# Side-chain edits in a minibinder against flavodoxin

The target is a bacterial flavodoxin.

Target sequence: MSKIGIYYGSTTGNTQEVAEEIAKKLNVDKSDLHDVAKANSDFSSYSTILFGSSTLGFGDLQDDWEDYIGKVKSADLSGKKVALFGCGDSSSYSDTFCDAVGKIYQTVKDKGCQLIGQVSTEGYTYDSSEALVNGQFVGLLIDNDNESDMTDERISNWVENLKKEI

Starting binder sequence: VAISPKFRDDSGRYDLRKVRRRIRHLLRRIALEAAYLAAQRAKARSREGLSPKERAAFRGRLRYYRAYRAELIALLRVL

Predicted complex (target, then binder):
Amino acid sequence: MSKIGIYYGSTTGNTQEVAEEIAKKLNVDKSDLHDVAKANSDFSSYSTILFGSSTLGFGDLQDDWEDYIGKVKSADLSGKKVALFGCGDSSSYSDTFCDAVGKIYQTVKDKGCQLIGQVSTEGYTYDSSEALVNGQFVGLLIDNDNESDMTDERISNWVENLKKEI
Amino acid sequence: VAISPKFRDDSGRYDLRKVRRRIRHLLRRIALEAAYLAAQRAKARSREGLSPKERAAFRGRLRYYRAYRAELIALLRVL
């Protein structure tokens, strides 16, 4: 069985809640759920890694991710499967919707890992997102500010599809 | 405004490094949102006005601006 590590950056708790729900549905122990504010970058015990960040303001990474991203840049991700997730506000910031997820994607895409968990853009309303690559979202995008009624289904469907790729 | 427990260490005391970092981010966000809101207010007064989508974004960004200011005030009391 592949071992999964989940790494999240959250300021208001929104992305932490998403990360905890994903961990529950994937049966990931609390010891493998990491806040990037305190996490190292030793991924050697995981075959699959999930990275999650809220998007702040004008498309920025979450505060703790700004410090952590450099550790990911210098880490060895060869042979790993990587899935991405994040939270954004598609009404207030429709032109930078979940850009932090796209920024993490750009950091990991050339590090020898296999990106998994891409998502259709169907059902989303937004103007622009750095998480949109080749017609798909590079990960799970959650909008609890405008579409909170869809969150449980989006997480559940994503996790069920992700299990097929792990 | 309640301060997130993530800014406390294991002993329950505030981690002032994290608090100061959050304050710097809030100051940047407040300045950027104030500039956006001022520009949109000017557009609202012009002949063009704001579209319904632009009005919704304005209302959302104003809520973030106010929340950032409230959080900043709360965090400054920790220092």
């Amino acid at each position: 069985m592949s071992k999964i590590g989940i790494y999240y950056g959250s300021t208001t708790g929104n992305t932490q809640e998403v990360a905890e729900e994903i961990a529950k549905k994937l049966n990931v122990d609390k010891s493998d759920l990491h806040d990037v504010a305190k996490a190292n970058s030793d991924f050697s015990s995981y075959s699959t890694i999930l990275f999650g960040s809220s998007t702040l303001g004008f498309g920025d990474l979450q505060d703790d991710w700004e410090d952590y991203i450099g550790k990911v840049k210098s880490a060895d991700l060869s042979g790993k499967k990587v899935a991405l997730f994040g939270c954004g506000d598609s009404s207030s910031y429709s032109d930078t919707f979940c850009d932090a997820v796209g920024k993490i994607y750009q950091t990991v895409k050339d590090k020898g890992c296999q990106l998994i968990g891409q998502v259709s853009t169907e059902g989303y309303t937004y103007d622009s997102s750095e998480a949109l690559v080749n017609g798909q979202f590079v990960g799970l995008l959650i909008d609890n500010d405008n579409e909170s009624d869809m969150t449980d289904e989006r997480i559940s469907n994503w996790v069920e599809n992700l299990k097929k790729e792990i | 405004v309640a301060i997130s427990p993530k800014f406390r260490d294991d002993s329950g005391r505030y981690d002032l490094r994290k608090v100061r970092r959050r304050i710097r981010h809030l100051l940047r966000r407040i300045a950027l949102e104030a500039a956006y809101l001022a520009a949109q207010r000017a557009k609202a007064r012009s002949r063009e006005g704001l579209s319904p989508k632009e009005r919704a974004a304005f209302r959302g960004r104003l809520r973030y601006y106010r929340a950032y200011r409230a959080e900043l005030i709360a965090l400054l009391r920790v220092l």

All structures and effects on binding described here are computed predictions, not measurements.

## 1. Design with Y64E

The edit Y64E is a predicted setback. In the binder's second helix, Y64 hydrogen-bonds to target D89 and rests against D89, S92 and Y93. With glutamate there, the complex cannot be modelled reliably. Removing the ring and bringing a negative charge toward an aspartate may both contribute. The starting sequence remains the working design.

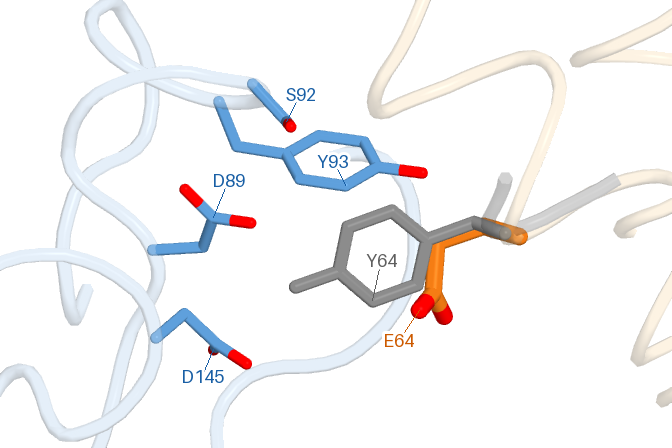
Y64E with target D89, S92, Y93 and D145, showing the old side chain in gray, the new one in orange and target residues in blue. Dashes in these pictures mark polar contacts in a single prediction; the description keeps to bonds found in a majority of the models.

## 2. Design with R61Q

R61Q greatly weakens predicted binding. Binder R61, also in the second helix, lies against target F58, S92 and Y93 and hydrogen-bonds to the S92 backbone. Glutamine yields no dependable placement of the binder, perhaps because it lacks the reach and the flat, charged tip that suit these aromatic loops. Arginine stays.

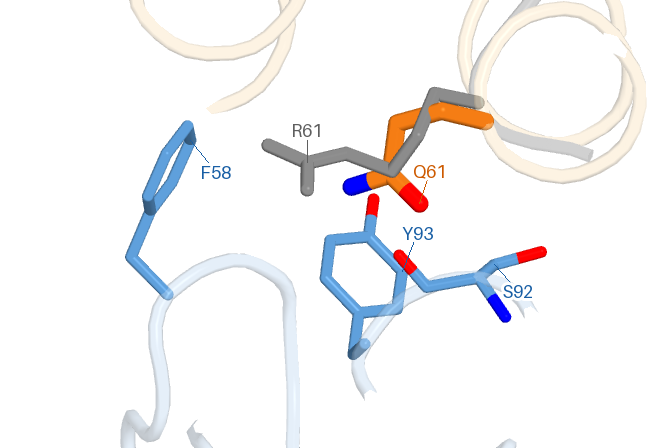
R61Q laid onto the earlier pose, with target F58, S92 and Y93.

## 3. Design with R21I

With R21I, the binder is expected to hold the target about as firmly as before. R21, in the first helix, forms salt bridges with target D64 and D67, whereas isoleucine only grazes D67. These bridges appear dispensable, possibly because water competes for the charged groups. The edit is not adopted.

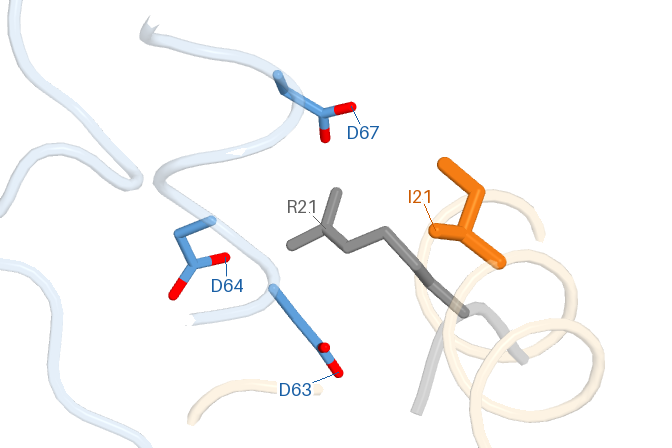
R21I with target D63, D64 and D67.

## 4. Design with R22I

Under R22I, predicted binding improves greatly. This first-helix position exchanges a salt bridge with target D63 for nonpolar contact with the same residue. Nearby, binder K18 gains a salt bridge to target D64, and binder H25 leaves D63. A compact side chain may let the helix settle more favorably against the acidic surface, so the benefit need not come from the isoleucine contact alone. This becomes the working design.

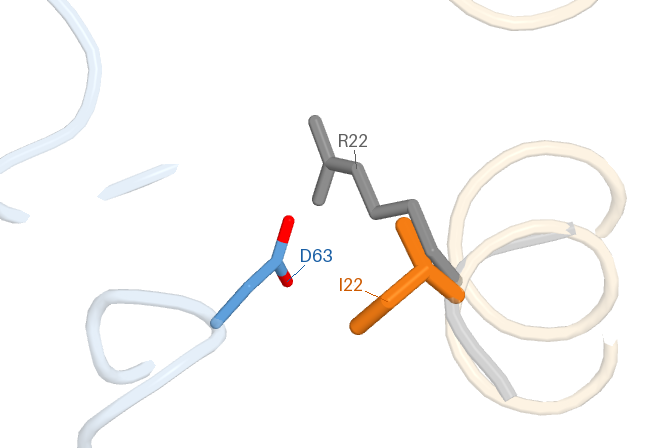
R22I with target D63, the old binder laid onto the new pose.

## 5. Design with R29W

R29W likely makes the binder looser than the working design. Binder R29, in the first helix, now sits against target L56 and G57 and forms a salt bridge with D63. Tryptophan gives up that bridge, but extends the contact to F58 and D60 and hydrogen-bonds to D60. Binder R21 picks up target D63, while binder Y68 switches its hydrogen bond from the target's G57 backbone to Y93. The broader contact seemingly fails to repay the lost charge and the rearrangement, and R29 is retained.

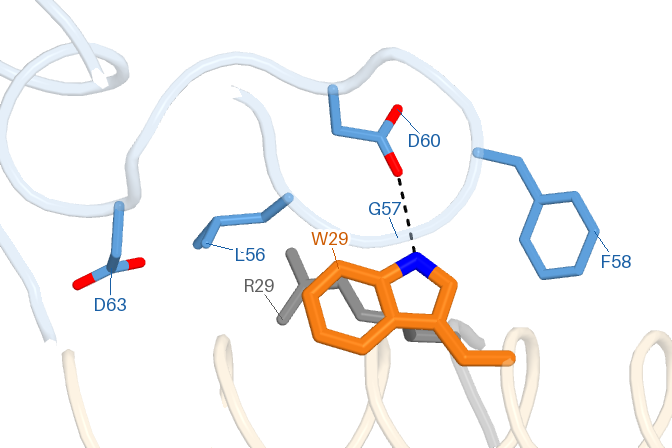
R29W with target L56, G57, F58, D60 and D63.

## 6. Design with A57W

The edit A57W is a large predicted setback. Binder A57, in the second helix, only brushes target S91 and S92, and the tryptophan variant has no trustworthy bound arrangement. The slight contact of alanine may reflect a narrow gap that cannot take an indole ring. The edit is discarded.

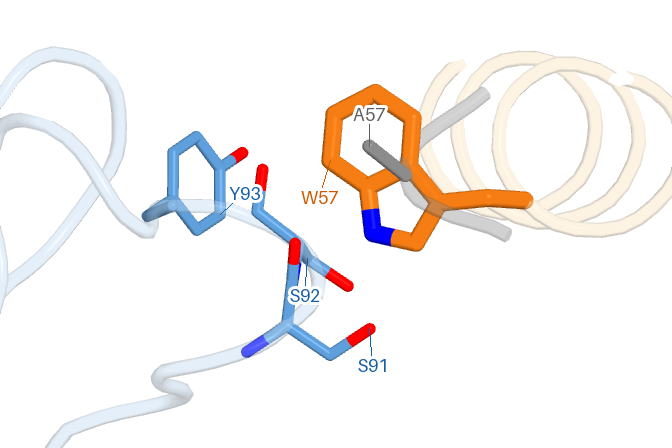
A57W laid onto the earlier pose, with target S91, S92 and Y93.

## 7. Design with R17Y

R17Y leaves predicted binding essentially unchanged. Neither arginine nor tyrosine at this position in the binder's first helix makes lasting contact with the target, which probably explains why the exchange matters so little. The working design keeps R17.

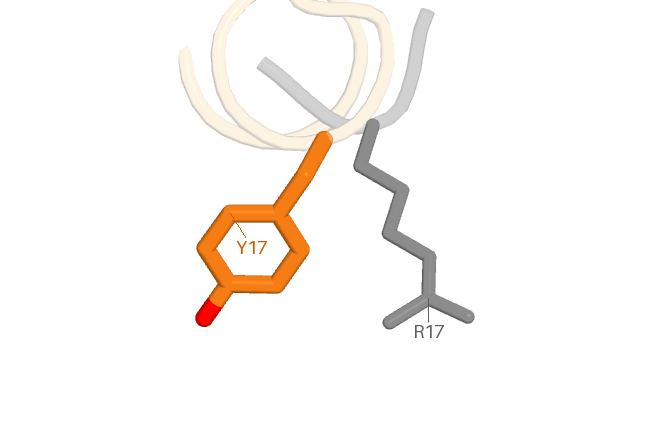
R17Y, with no target residue close enough to be drawn.

## 8. Design with H25R

With H25R, the binder is expected to hold the target more firmly. Histidine at this first-helix position lies against target E66. Arginine preserves that contact and adds a hydrogen bond to the target's D63 backbone and a salt bridge with D67, while binder K6 gains contact with target A37. A long, positively charged side chain appears well matched to this acidic helix. H25R joins R22I in the working design.

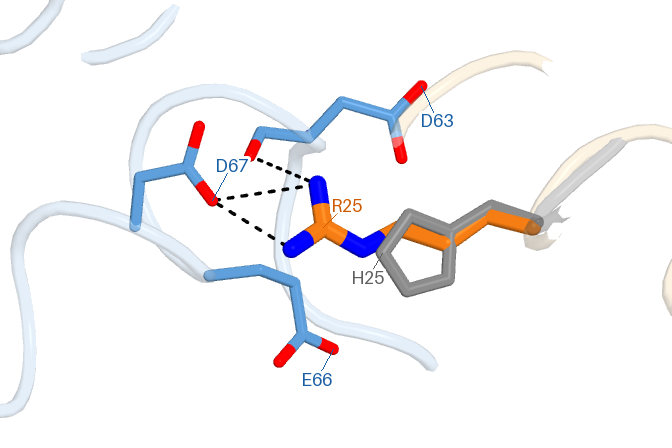
H25R with target D63, E66 and D67.

## 9. Design with E33N

Under E33N, predicted binding deteriorates sharply. Binder E33, in the first helix, rests against target F58 and Y93 and hydrogen-bonds to Y93. Asparagine leaves the complex without a reliable model. It is both shorter and uncharged, and this edit alone cannot separate the two effects. Glutamate stays.

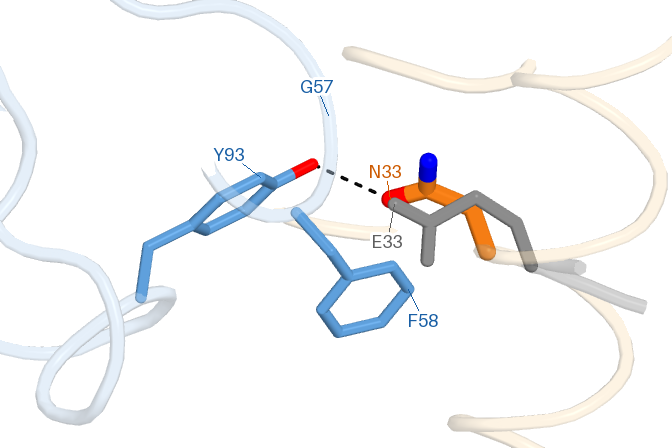
E33N with target G57, F58 and Y93.

## 10. Design with K6R

K6R likely leaves the binder on par with the working design. K6, in a loop near the binder's N-terminus, touches target A37 and D64 and forms a salt bridge with D64. Arginine retains only the bridge, suggesting that the extra surface contact counts for little. The edit is not carried forward.

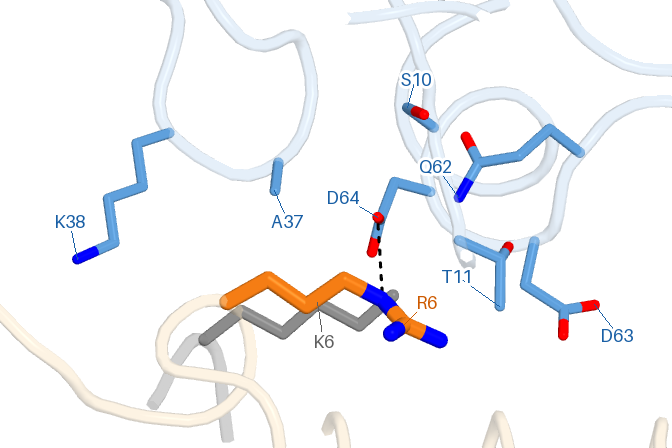
K6R with nearby target residues including S10, A37, D63 and D64.

## 11. Design with R17Y on the R22I and H25R background

The edit R17Y is again neutral in the prediction. Even with arginine at binder position 25, neither side chain at position 17 engages the target consistently, and R17 remains.

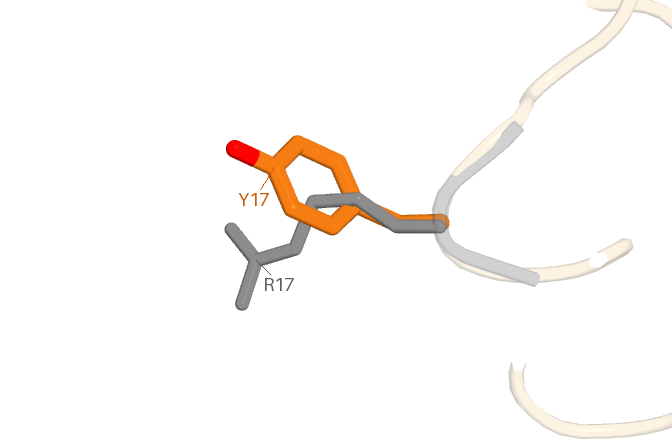
R17Y, with no target residue near enough to appear.

## 12. Design with R25E

R25E greatly weakens predicted binding. The binder loses the arginine's contacts with target D63, E66 and D67, and the glutamate lies near the similarly charged target D60. Binder K6 also leaves target A37, and a new salt bridge from binder R63 to target D89 does not compensate. The order of arginine, then histidine, then glutamate suggests that this site rewards positive charge and repels negative charge. R25 is retained.

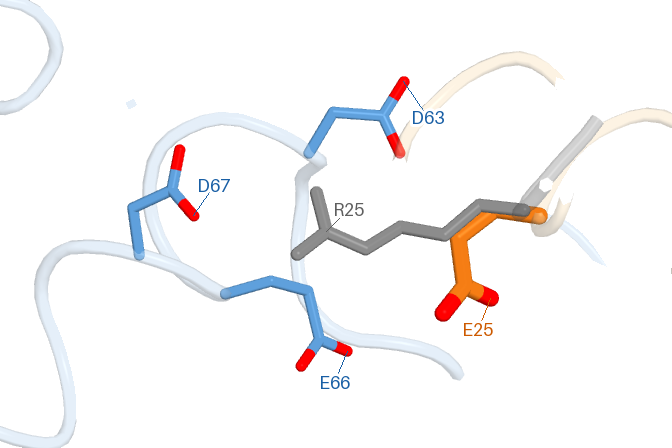
R25E with target D63, E66 and D67.

## 13. Design with A56L

With A56L, the expected grip on the target is much the same. Alanine in the binder's second helix scarcely reaches target S91, whereas leucine makes fuller contact. There seems to be room here, but a small polar serine probably offers leucine little hydrophobic surface to bury. The edit is set aside.

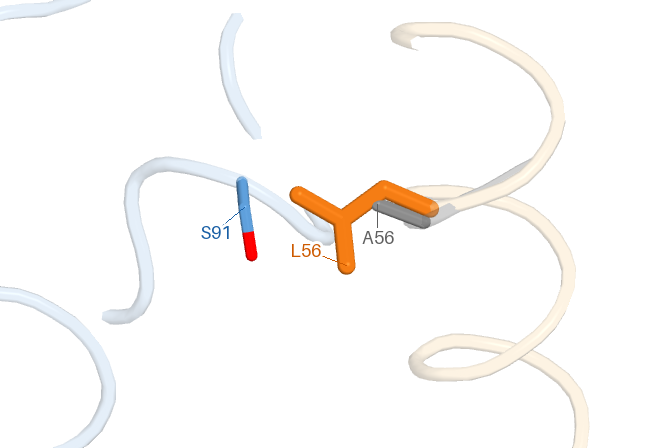
A56L with target S91.

## 14. Design with R21K

Under R21K, predicted binding holds roughly steady. Binder R21 now forms its salt bridge with target D67 alone, and lysine reproduces it. Since isoleucine was also tolerated earlier, the result points to a permissive position more than to a need for charge. R21 stays.

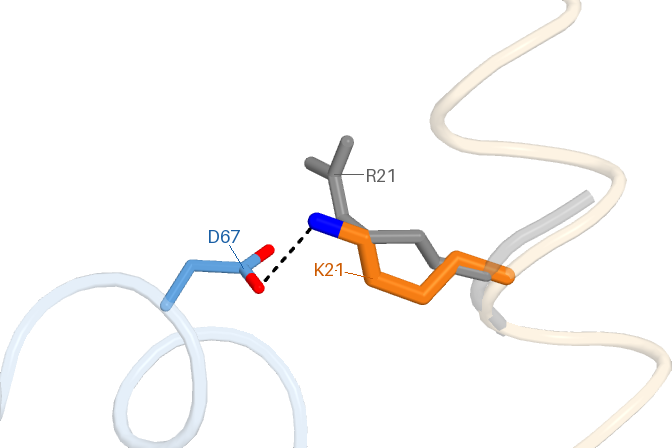
R21K with target D67.

## 15. Design with E33V

E33V likely makes the binder far looser than the working design. No convincing bound arrangement emerges to replace the contacts of binder E33 with target F58 and Y93. Valine cannot hydrogen-bond through its side chain, and its short, branched shape may reach the rings poorly. The edit is discarded.

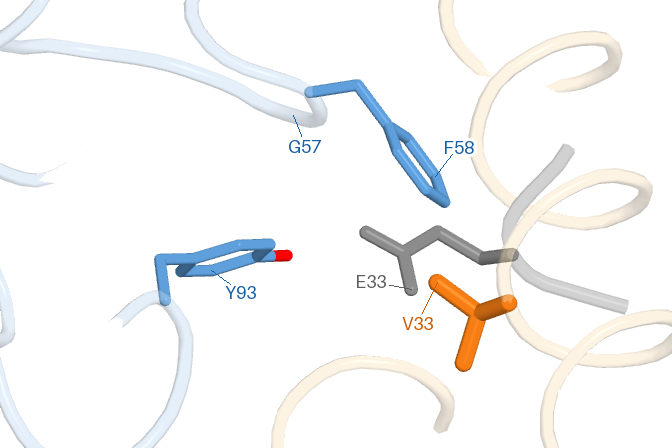
E33V laid onto the earlier pose, with target G57, F58 and Y93.

## 16. Design with E33D

The edit E33D is predicted to be about neutral. Aspartate keeps the hydrogen bond to target Y93 but gives up the glutamate's broader contact with F58 and Y93. Binder R25 gains a salt bridge with target D63, and binder Y68 comes against target G57. Because the similarly sized asparagine fares so much worse, the carboxylate seems more important than length, perhaps as a stronger hydrogen-bond acceptor. The working design keeps E33.

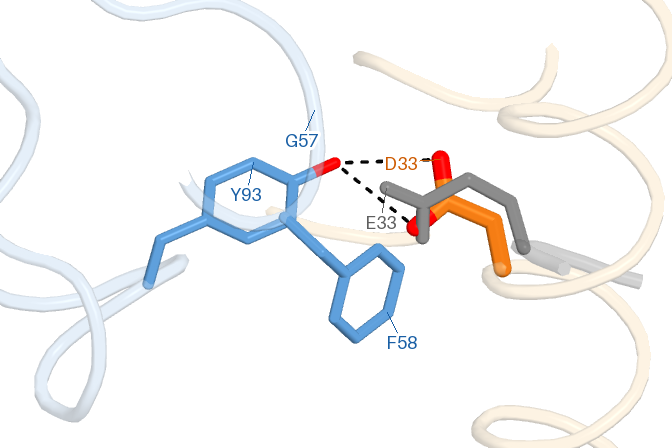
E33D with target G57, F58 and Y93.

## 17. Design with E48R

E48R leaves predicted binding about where it was. The position lies in a binder loop, and neither residue has persistent contact with the target. Added positive charge apparently brings little at a distance from the acidic sites, so the edit is not adopted.

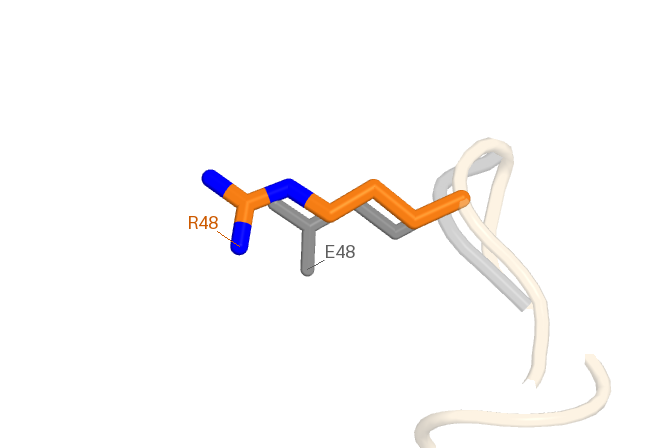
E48R, with no target residue close enough to be drawn.

## 18. Design with E33M

With E33M, the binder is expected to hold the target less firmly. Methionine maintains contact with target F58 but loses Y93 and its hydrogen bond. Binder Y36 gains contact with F58, and binder R61 forms a salt bridge with target D95. Those contacts may explain why the loss is milder than with asparagine or valine, but they do not appear to replace the carboxylate. The edit is not kept.

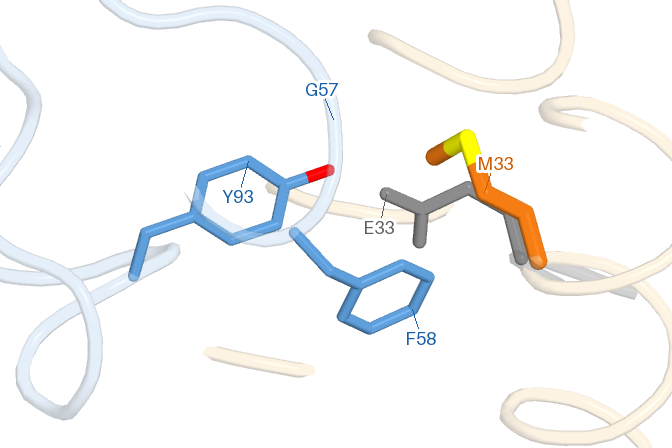
E33M with target G57, F58 and Y93.

## The resulting binder

The best design overall carries R22I and H25R. Its predicted binding is far better than that of the starting sequence, and its interface is modelled with confidence.

Final binder sequence: VAISPKFRDDSGRYDLRKVRRIIRRLLRRIALEAAYLAAQRAKARSREGLSPKERAAFRGRLRYYRAYRAELIALLRVL

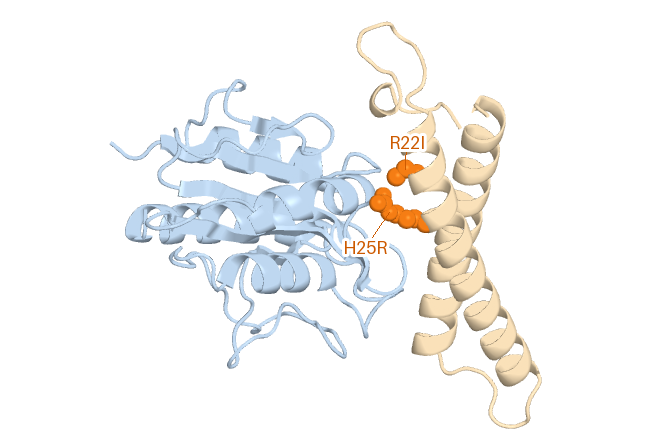
The final complex, with the target in pale blue, the binder in pale orange and the side chains that differ from the start as orange spheres.

## What the target wants from a binder

Along the target's acidic stretch from D60 to D67, the predictions favor well-placed positive charge, with arginine at binder positions 25 and 29. Position 22 is an exception, where isoleucine against target D63 does much better than arginine. Binder K6, K18, R21 and R28 also form salt bridges in this region, and binder K53 pairs with target D127. Of these, position 6 accepts arginine and position 21 accepts lysine or isoleucine, while the others are untested.

Around target F58 and the loop from D89 to Y93, the predictions favor a carboxylate at binder position 33 to hydrogen-bond with Y93, arginine at 61, tyrosine at 64 and a small residue at 57, although each of the last three rests on a single substitution.

The predictions disfavor glutamate at binder positions 25 and 64, tryptophan at 29 and 57, glutamine at 61 and the uncharged replacements tried at 33. The edits at 17, 48 and 56 make little computed difference, so extra charge or bulk appears useful only where the target presents a suitable partner.